Researcher: The target is phosphoribosylglycinamide formyltransferase from Actinomycetota.

Target sequence: MEHGDLPAVPGAPVTARHPDPADPLPWLREICLSLPEVTEKLSHGSPSWFVRRMFVSYADHHHGHPHRAFWCAAPPGVQSELVAEDPARFFRPAYVGHRGWLGVVLDGTGPDAADRDEITEIVTDAWRCVAPARLTARLER

Starting minibinder sequence: MSPATRELLRQEARELYEDLKERNINFKEAIDEAIDFSFENFLDEVEEANGGTDGVTREDFRRYMYEVYGEDLQ

Computed backbone of the complex, before any changes:
Amino acid sequence: MEHGDLPAVPGAPVTARHPDPADPLPWLREICLSLPEVTEKLSHGSPSWFVRRMFVSYADHHHGHPHRAFWCAAPPGVQSELVAEDPARFFRPAYVGHRGWLGVVLDGTGPDAADRDEITEIVTDAWRCVAPARLTARLER
Amino acid sequence: MSPATRELLRQEARELYEDLKERNINFKEAIDEAIDFSFENFLDEVEEANGGTDGVTREDFRRYMYEVYGEDLQ
């Protein structure tokens, strides 16, 4: 029971089972944990996902304006292409951006199937960048 | 660590420091977090080049970062 004593009521207009668009972390976590051998650890207080090595970190600590985002590994050239195509949604993150990591803004991203499919593709590509070959062969069907 | 690995480390420290400068991120405030994100990615590069970590430690990474920072200030 969050914030209230009231259980979910059948007549309630919003089901608690769907991610709140204002809080992207639960559904980002679900996407990351759906991939083979992924574990979650905190990195400086931020949930981060590993297949031995980090491939996604939930990051909302840029100096300046707070944005909910994640940083992820990305295939060669992808950071430059996506940032050029849509700089409102994609950016070069601090610390690891020079290595081609991609920043993805989650503010305004909802649980819509199209948004979720796009984020799943990005996260899966990040996982491929760091996963051992035996695991990537499982996903290349 | 080998001279080749040391050059990779120095190069990485310069790249990271220049990124911090471009963003106006305070070096001393950011260094520990920067190492936590950057070090494992750097080790991946060393392992790929050498077949092992060549004994590189987080403290080596930190030391090279401070060396680059100090050169720019001095």

Modeller: All structures and outcomes here are a model's predictions, untested by experiment.

Researcher: Take F37D+E40K, in the binder's second helix. F37 rests against target M54, S57, W71, Y95 and V96, while E40 has no lasting contact. What happens?

Modeller: Computed binding goes down sharply, and the model cannot place the binder reliably. Putting a charge into a largely hydrophobic pocket is the likely cause, though E40K may contribute. The starting design remains the current lead.

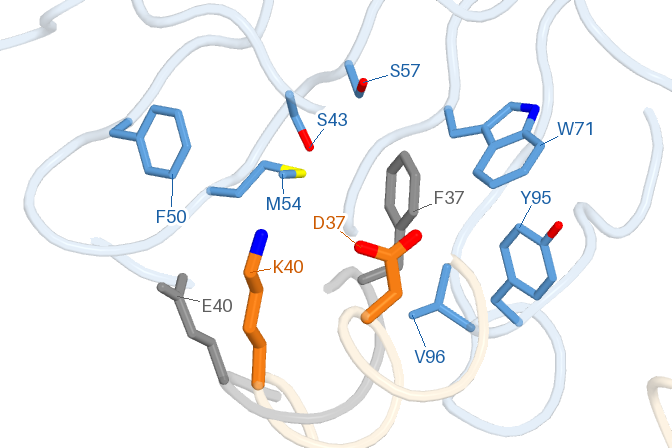
F37D+E40K laid onto the earlier pose, with old side chains gray, new ones orange, and target residues including M54, W71 and Y95 blue. In every panel, a dashed line is a polar contact in that particular model; the text counts only contacts that most of the models share.

Researcher: What about N41E? On that same helix, N41 only grazes target V96, R99 and W101.

Modeller: That is a predicted gain, and it becomes the current lead. E41 forms a salt bridge with target R53, lies against R99 and hydrogen bonds to W101. A longer, acidic side chain probably suits this arginine-rich patch. Binder D44 also picks up a salt bridge with target R52.

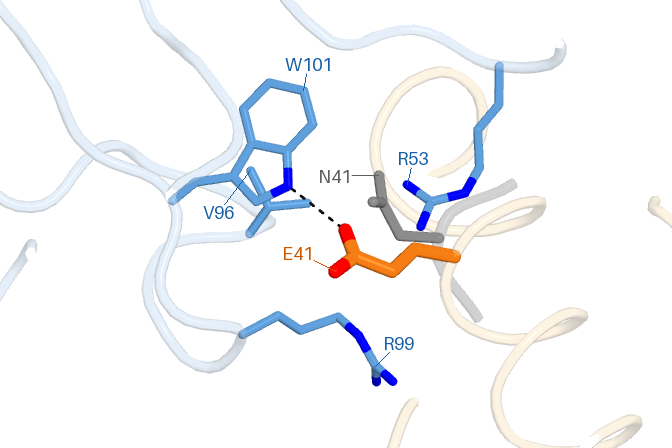
N41E with target R53, V96, R99 and W101.

Researcher: Next is R23W+D44Q. R23, in the first helix, hydrogen bonds to the backbone of target R92 and P93 and touches A94. D44, in the second, pairs with target R52 and R53.

Modeller: This mutant is expected to hurt. W23 meets target H65 and A94 and keeps the bond to R92, but not to P93. Q44 still touches target R53, with the salt bridges gone. Either loss could be responsible.

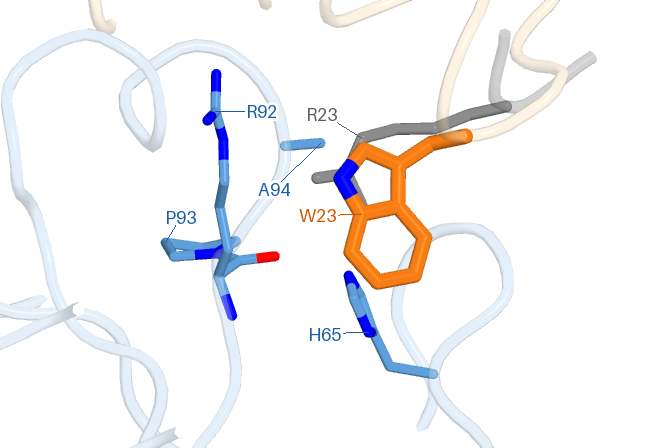
R23W with target H65, R92, P93 and A94.

Researcher: And R23H alone? Besides making those backbone bonds, the arginine holds its positive charge near that of target R92.

Modeller: Computed binding is about unchanged, so the current lead stays. H23 bonds to the target's R92 backbone and touches A94. Relief from charge repulsion may offset the lost bond to P93.

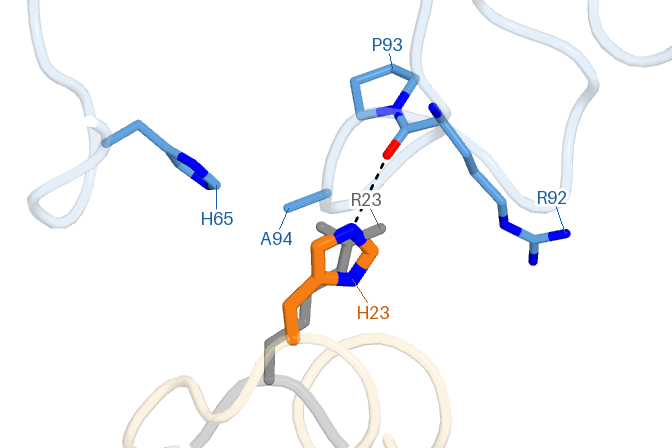
R23H beside target H65, R92, P93 and A94.

Researcher: How does R23A fare, at that same contact with target R92 through A94?

Modeller: It brings a large predicted loss. Alanine only brushes target H65 and A94, and binder D19 changes partners nearby. Since alanine removes the repulsion just as histidine does, the difference suggests that reaching and hydrogen bonding to the target backbone matters here.

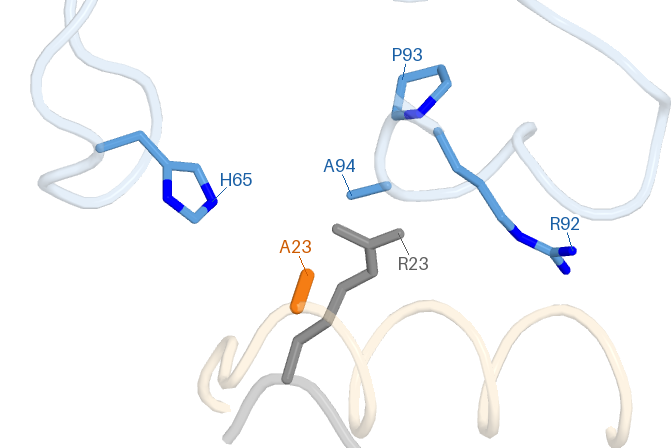
R23A with target H65, R92, P93 and A94.

Researcher: Consider L16A+E40D. L16, in the first helix, leans on target Y95 and H98, and in the current lead E40 touches target R53.

Modeller: By the model, this mutant is less likely to bind. A16 makes no persistent contact, whereas D40 still reaches target R53. That points toward the missing leucine packing, although the edits are not separated.

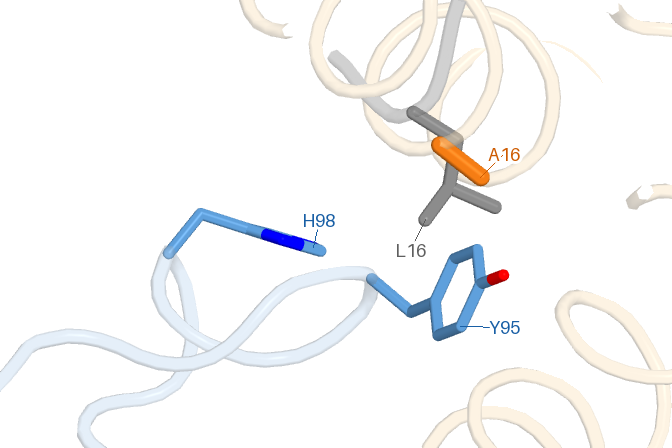
L16A with target Y95 and H98.

Researcher: What of I25Q+E33Y? I25, in the loop between those helices, touches target H63. E33, in the second helix, lies against target H44, H62 and Y95, hydrogen bonding to H62 and Y95.

Modeller: Computed binding falls steeply. Q25 leaves target H63 and only skims Y95. Y33 stays against target H44 and Y95 without the glutamate's hydrogen bonds. Both the loop's nonpolar contact and the helix's polar ones may be important.

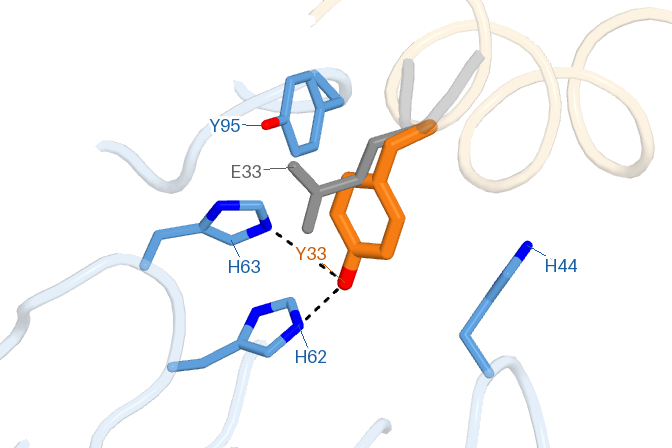
E33Y with target H44, H62, H63 and Y95, the old binder laid onto the new pose.

Researcher: And F42V? This second-helix phenylalanine hardly reaches target R99.

Modeller: The prediction is essentially level, and the edit is not kept. Valine makes the same glancing contact, so position 42 seems peripheral. Binder E12 and E15 lose touch with target H98 at no evident cost.

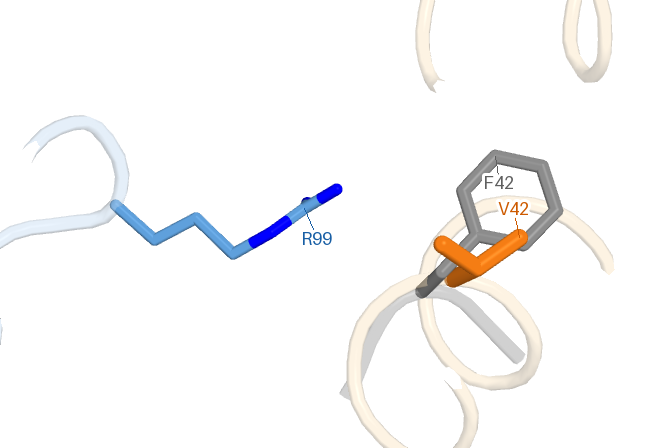
F42V with target R99.

Researcher: Now A30Y+F37Y, both in the second helix. A30 touches target Y95, and F37 sits among target M54, S57, W71, Y95, V96 and W101.

Modeller: The pair is expected to help, and joins N41E in the current lead. Y30 reaches target H63. Y37 stays in the pocket, adding contact with target S43 and a hydrogen bond to S57. Tyrosine plausibly suits a hydrophobic pocket edged with serines, but either edit could supply the gain.

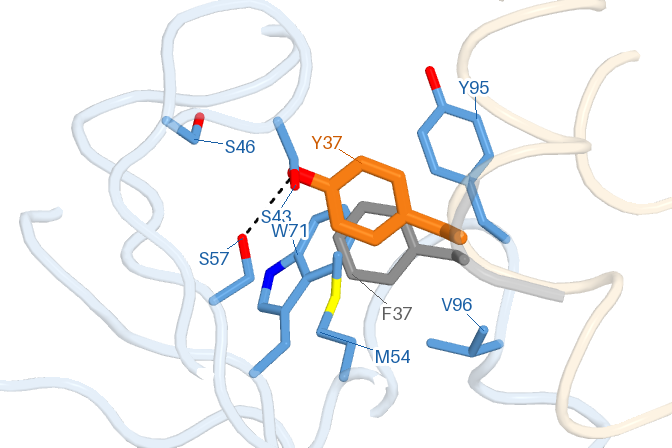
F37Y among target S43, M54, S57, W71 and Y95.

Researcher: What does R23I+E41N do? R23 still bonds to the backbone of target R92 and P93, while E41 contacts target R53 and R99 and bonds to W101.

Modeller: The predicted loss is large. I23 touches target A94, but its side chain cannot hydrogen bond. N41 bonds through its backbone to target R99 and gives up R53 and W101. Probably both hurt, given the earlier single edits at these positions.

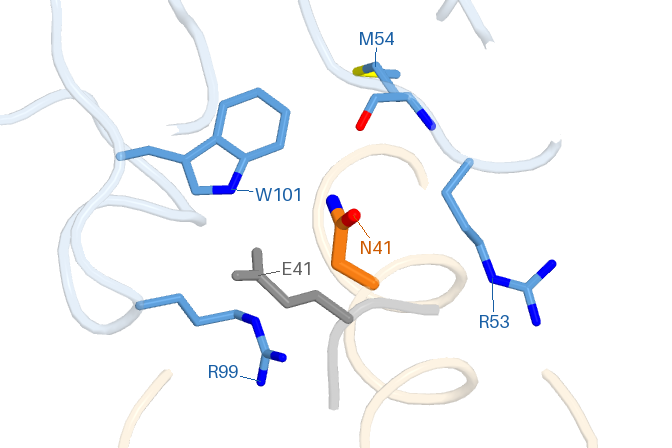
E41N with target R53, M54, R99 and W101.

Researcher: Suppose that E41 edit comes as D36E+E41N. D36, in the second helix, rests on target H44 and hydrogen bonds to it.

Modeller: Computed binding goes down. E36 keeps that bond and also touches target S43. N41 bonds to target R99 and touches W101, but the bond to W101 is missing, as is binder D44's salt bridge with target R52. Undoing N41E may be enough to explain this, leaving the effect of D36E uncertain.

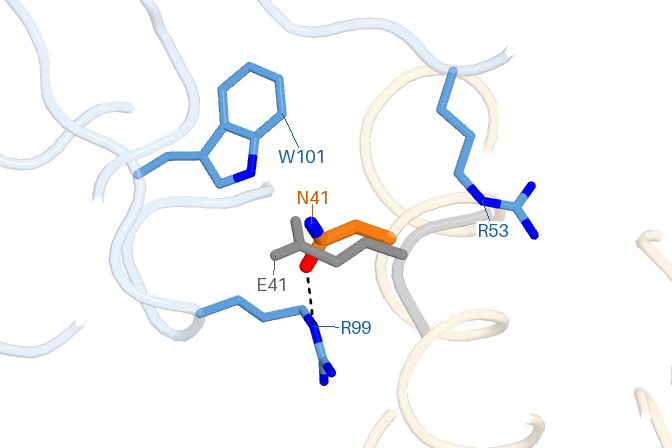
E41N beside target R53, R99 and W101.

Researcher: How about Y37L? The tyrosine contacts target S43, M54, W71 and Y95 and bonds to S57.

Modeller: The model makes this mutant far less likely to bind. Leucine retains only target M54 and Y95. Being hydrophobic is apparently not enough, and the pocket seems to need the reach and broad face of an aromatic ring.

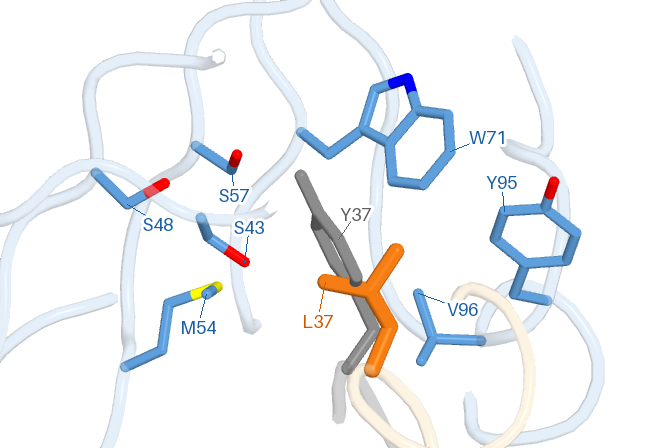
Y37L among target S43, M54, S57, W71 and Y95.

Researcher: Then R23I+Y37N, changing both the contact with the target's R92 and P93 backbone and the residue in its M54 and W71 pocket?

Modeller: That is expected to hurt badly. No dependable pose emerges, so there are no new contacts to read. Presumably isoleucine forfeits the backbone bonds while asparagine is too small and polar for the pocket.

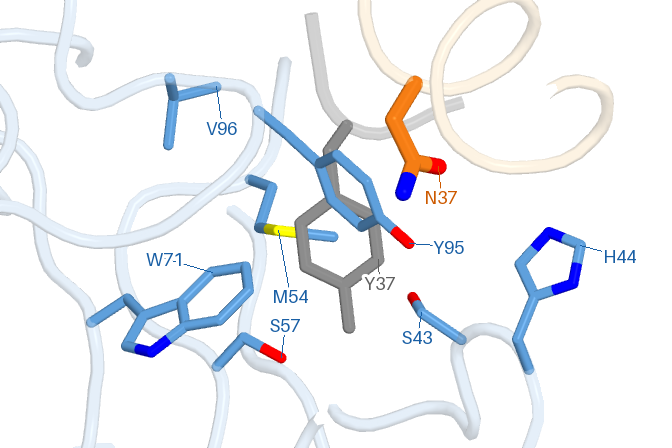
Y37N laid onto the earlier pose, with target H44, M54, S57, W71 and Y95.

Researcher: Take Y30H+F42Q. Y30 lies against target H63, and F42 just brushes target R99.

Modeller: It comes out as a predicted loss. H30 and Q42 keep those same contacts, and although binder E40 slips away from target R53, the contacts offer no clear explanation.

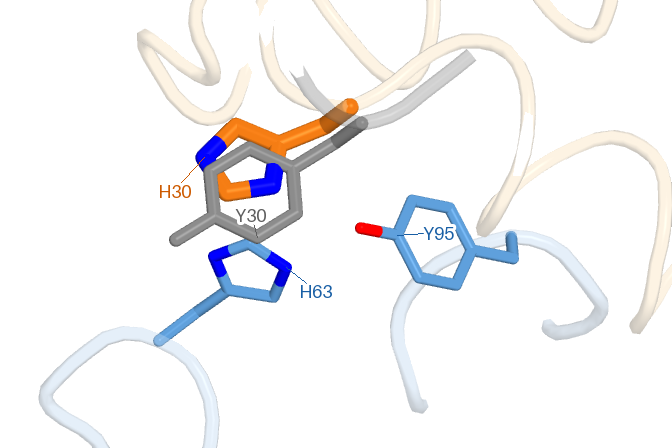
Y30H with target H63 and Y95.

Researcher: And L20I+Y30F? L20, in the first helix, touches target Y95, with Y30 again on target H63.

Modeller: Computed binding holds about steady, and the current lead is unchanged. Each new side chain keeps its predecessor's partner. This suggests that the hydroxyl of Y30 is dispensable and that position 20 accepts a similar hydrophobic residue.

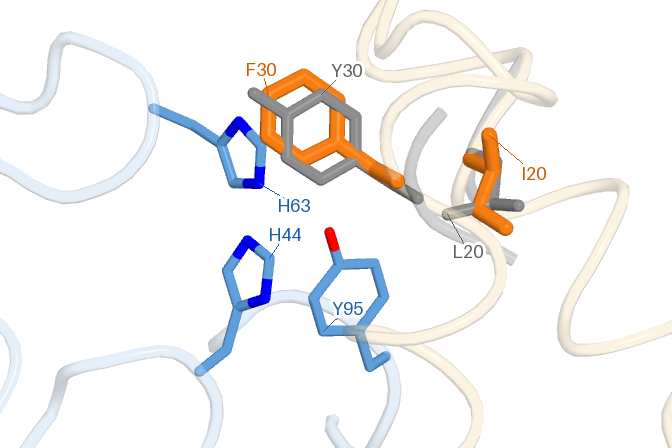
L20I+Y30F with target H44, H63 and Y95.

Researcher: What about D19N+R23H, both in the first helix? D19 hydrogen bonds to the target backbone at Y95, and R23 does so at R92 and P93.

Modeller: Computed binding goes up, and both edits enter the current lead. N19 bonds to the target backbone at P93 and Y95, and H23 at R92, P93 and A94, with both fitting closely against this loop. Binder E22 gains a salt bridge with target R92. R23H alone was neutral in an earlier lead, so the gain probably comes from D19N or from the pairing. Unlike aspartate, asparagine can donate hydrogen bonds to backbone carbonyls.

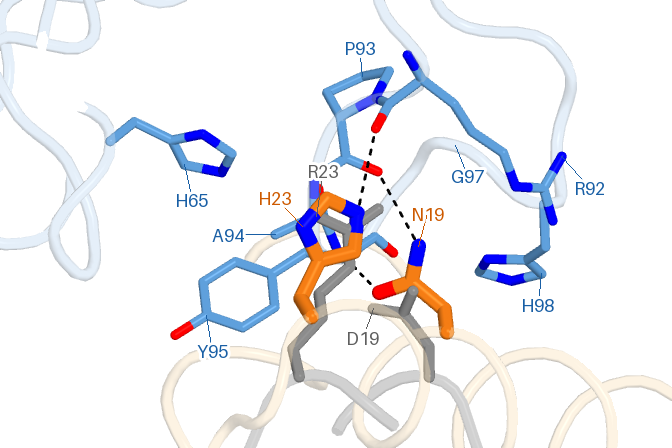
D19N+R23H along target R92, P93, A94 and Y95.

Researcher: Next, E33F+E41R. E33 touches target H44 and bonds to H62 and Y95. E41 now forms salt bridges with target R53 and R99 and bonds to W101.

Modeller: A large loss is predicted, and the binder shifts position. F33 loses the hydrogen bonds and moves into the target pocket around M54, S57 and W71. R41 puts positive charge beside target R53 and R99. Repulsion and competition with binder Y37 for the pocket are both plausible causes.

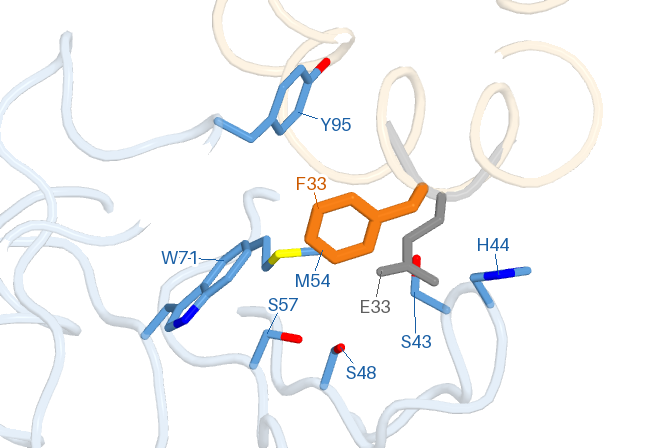
E33F with target S43, M54, S57, W71 and Y95, the old binder laid onto the new pose.

Researcher: How does H23M fare? The histidine bonds to the target backbone from R92 to A94 and nestles against P93 and A94.

Modeller: Binding becomes much less likely by the model, which cannot settle on a trustworthy pose. Methionine has bulk but no hydrogen bond donor in its side chain, which fits the idea that this position depends on bonding to the target backbone.

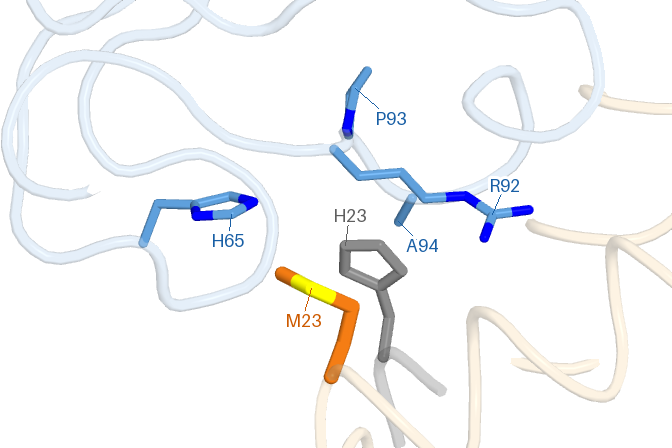
H23M with target H65, R92, P93 and A94.

Researcher: And D36Q, where the aspartate touches and hydrogen bonds to target H44?

Modeller: The edit is expected to hurt. Q36 keeps both interactions, though binder Y37 loses its contact with target H44. The aspartate's charge or shorter length may suit the histidine better, but the contacts do not settle it.

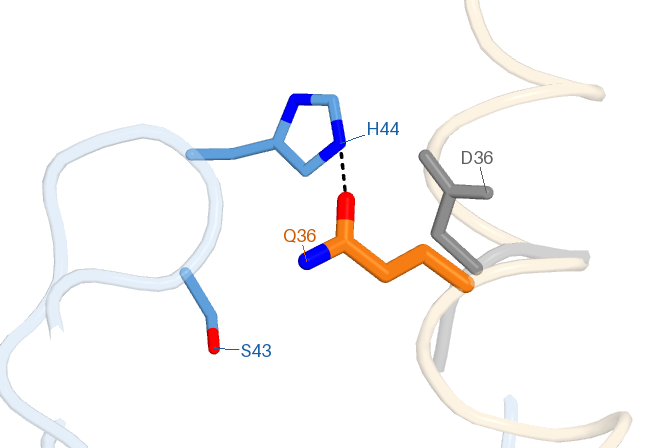
D36Q with target S43 and H44.

Researcher: Which design comes out best overall?

Modeller: The current lead, carrying D19N+R23H+A30Y+F37Y+N41E. By the model it is far more likely to bind than the starting design, and its interface is confidently predicted.

Final sequence: MSPATRELLRQEARELYENLKEHNINFKEYIDEAIDYSFEEFLDEVEEANGGTDGVTREDFRRYMYEVYGEDLQ

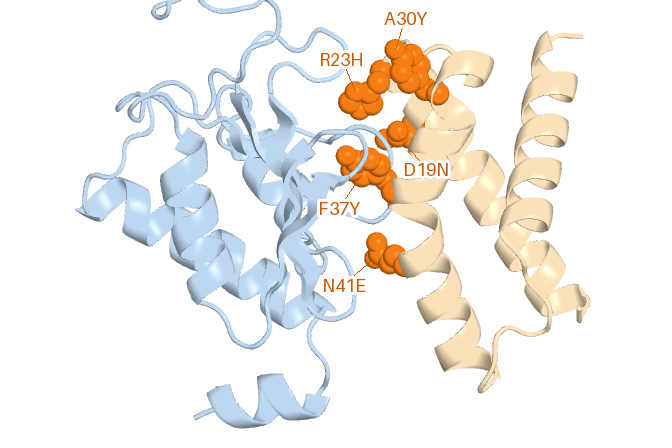
The whole final complex, with the target pale blue, the binder pale orange and the side chains that differ from the start as orange spheres.

Researcher: So what does this target want from a binder?

Modeller: The predictions favor an aromatic residue at binder position 37, in the pocket formed by target M54, W71 and Y95, where tyrosine can also hydrogen bond at the rim. They favor hydrogen bond donors facing the target backbone from R92 to Y95, best supplied here by binder N19 and H23 together. They also favor glutamate at 41, which joins binder D44 and E45 in an acidic face opposite target R52, R53 and R99.

Around these, binder L16, L20 and I25 give target Y95 a hydrophobic surround, tyrosine or phenylalanine at 30 meets target H63, and binder E33 hydrogen bonds to target H62 and Y95, though the evidence for these comes from paired edits. At 36, facing target H44, aspartate is preferred over glutamine.

The predictions argue against nonaromatic residues at 37, side chains unable to hydrogen bond at 23, and giving up the acid at 41. Less certainly, they disfavor a bulky ring at 33 and a shortened side chain at 16.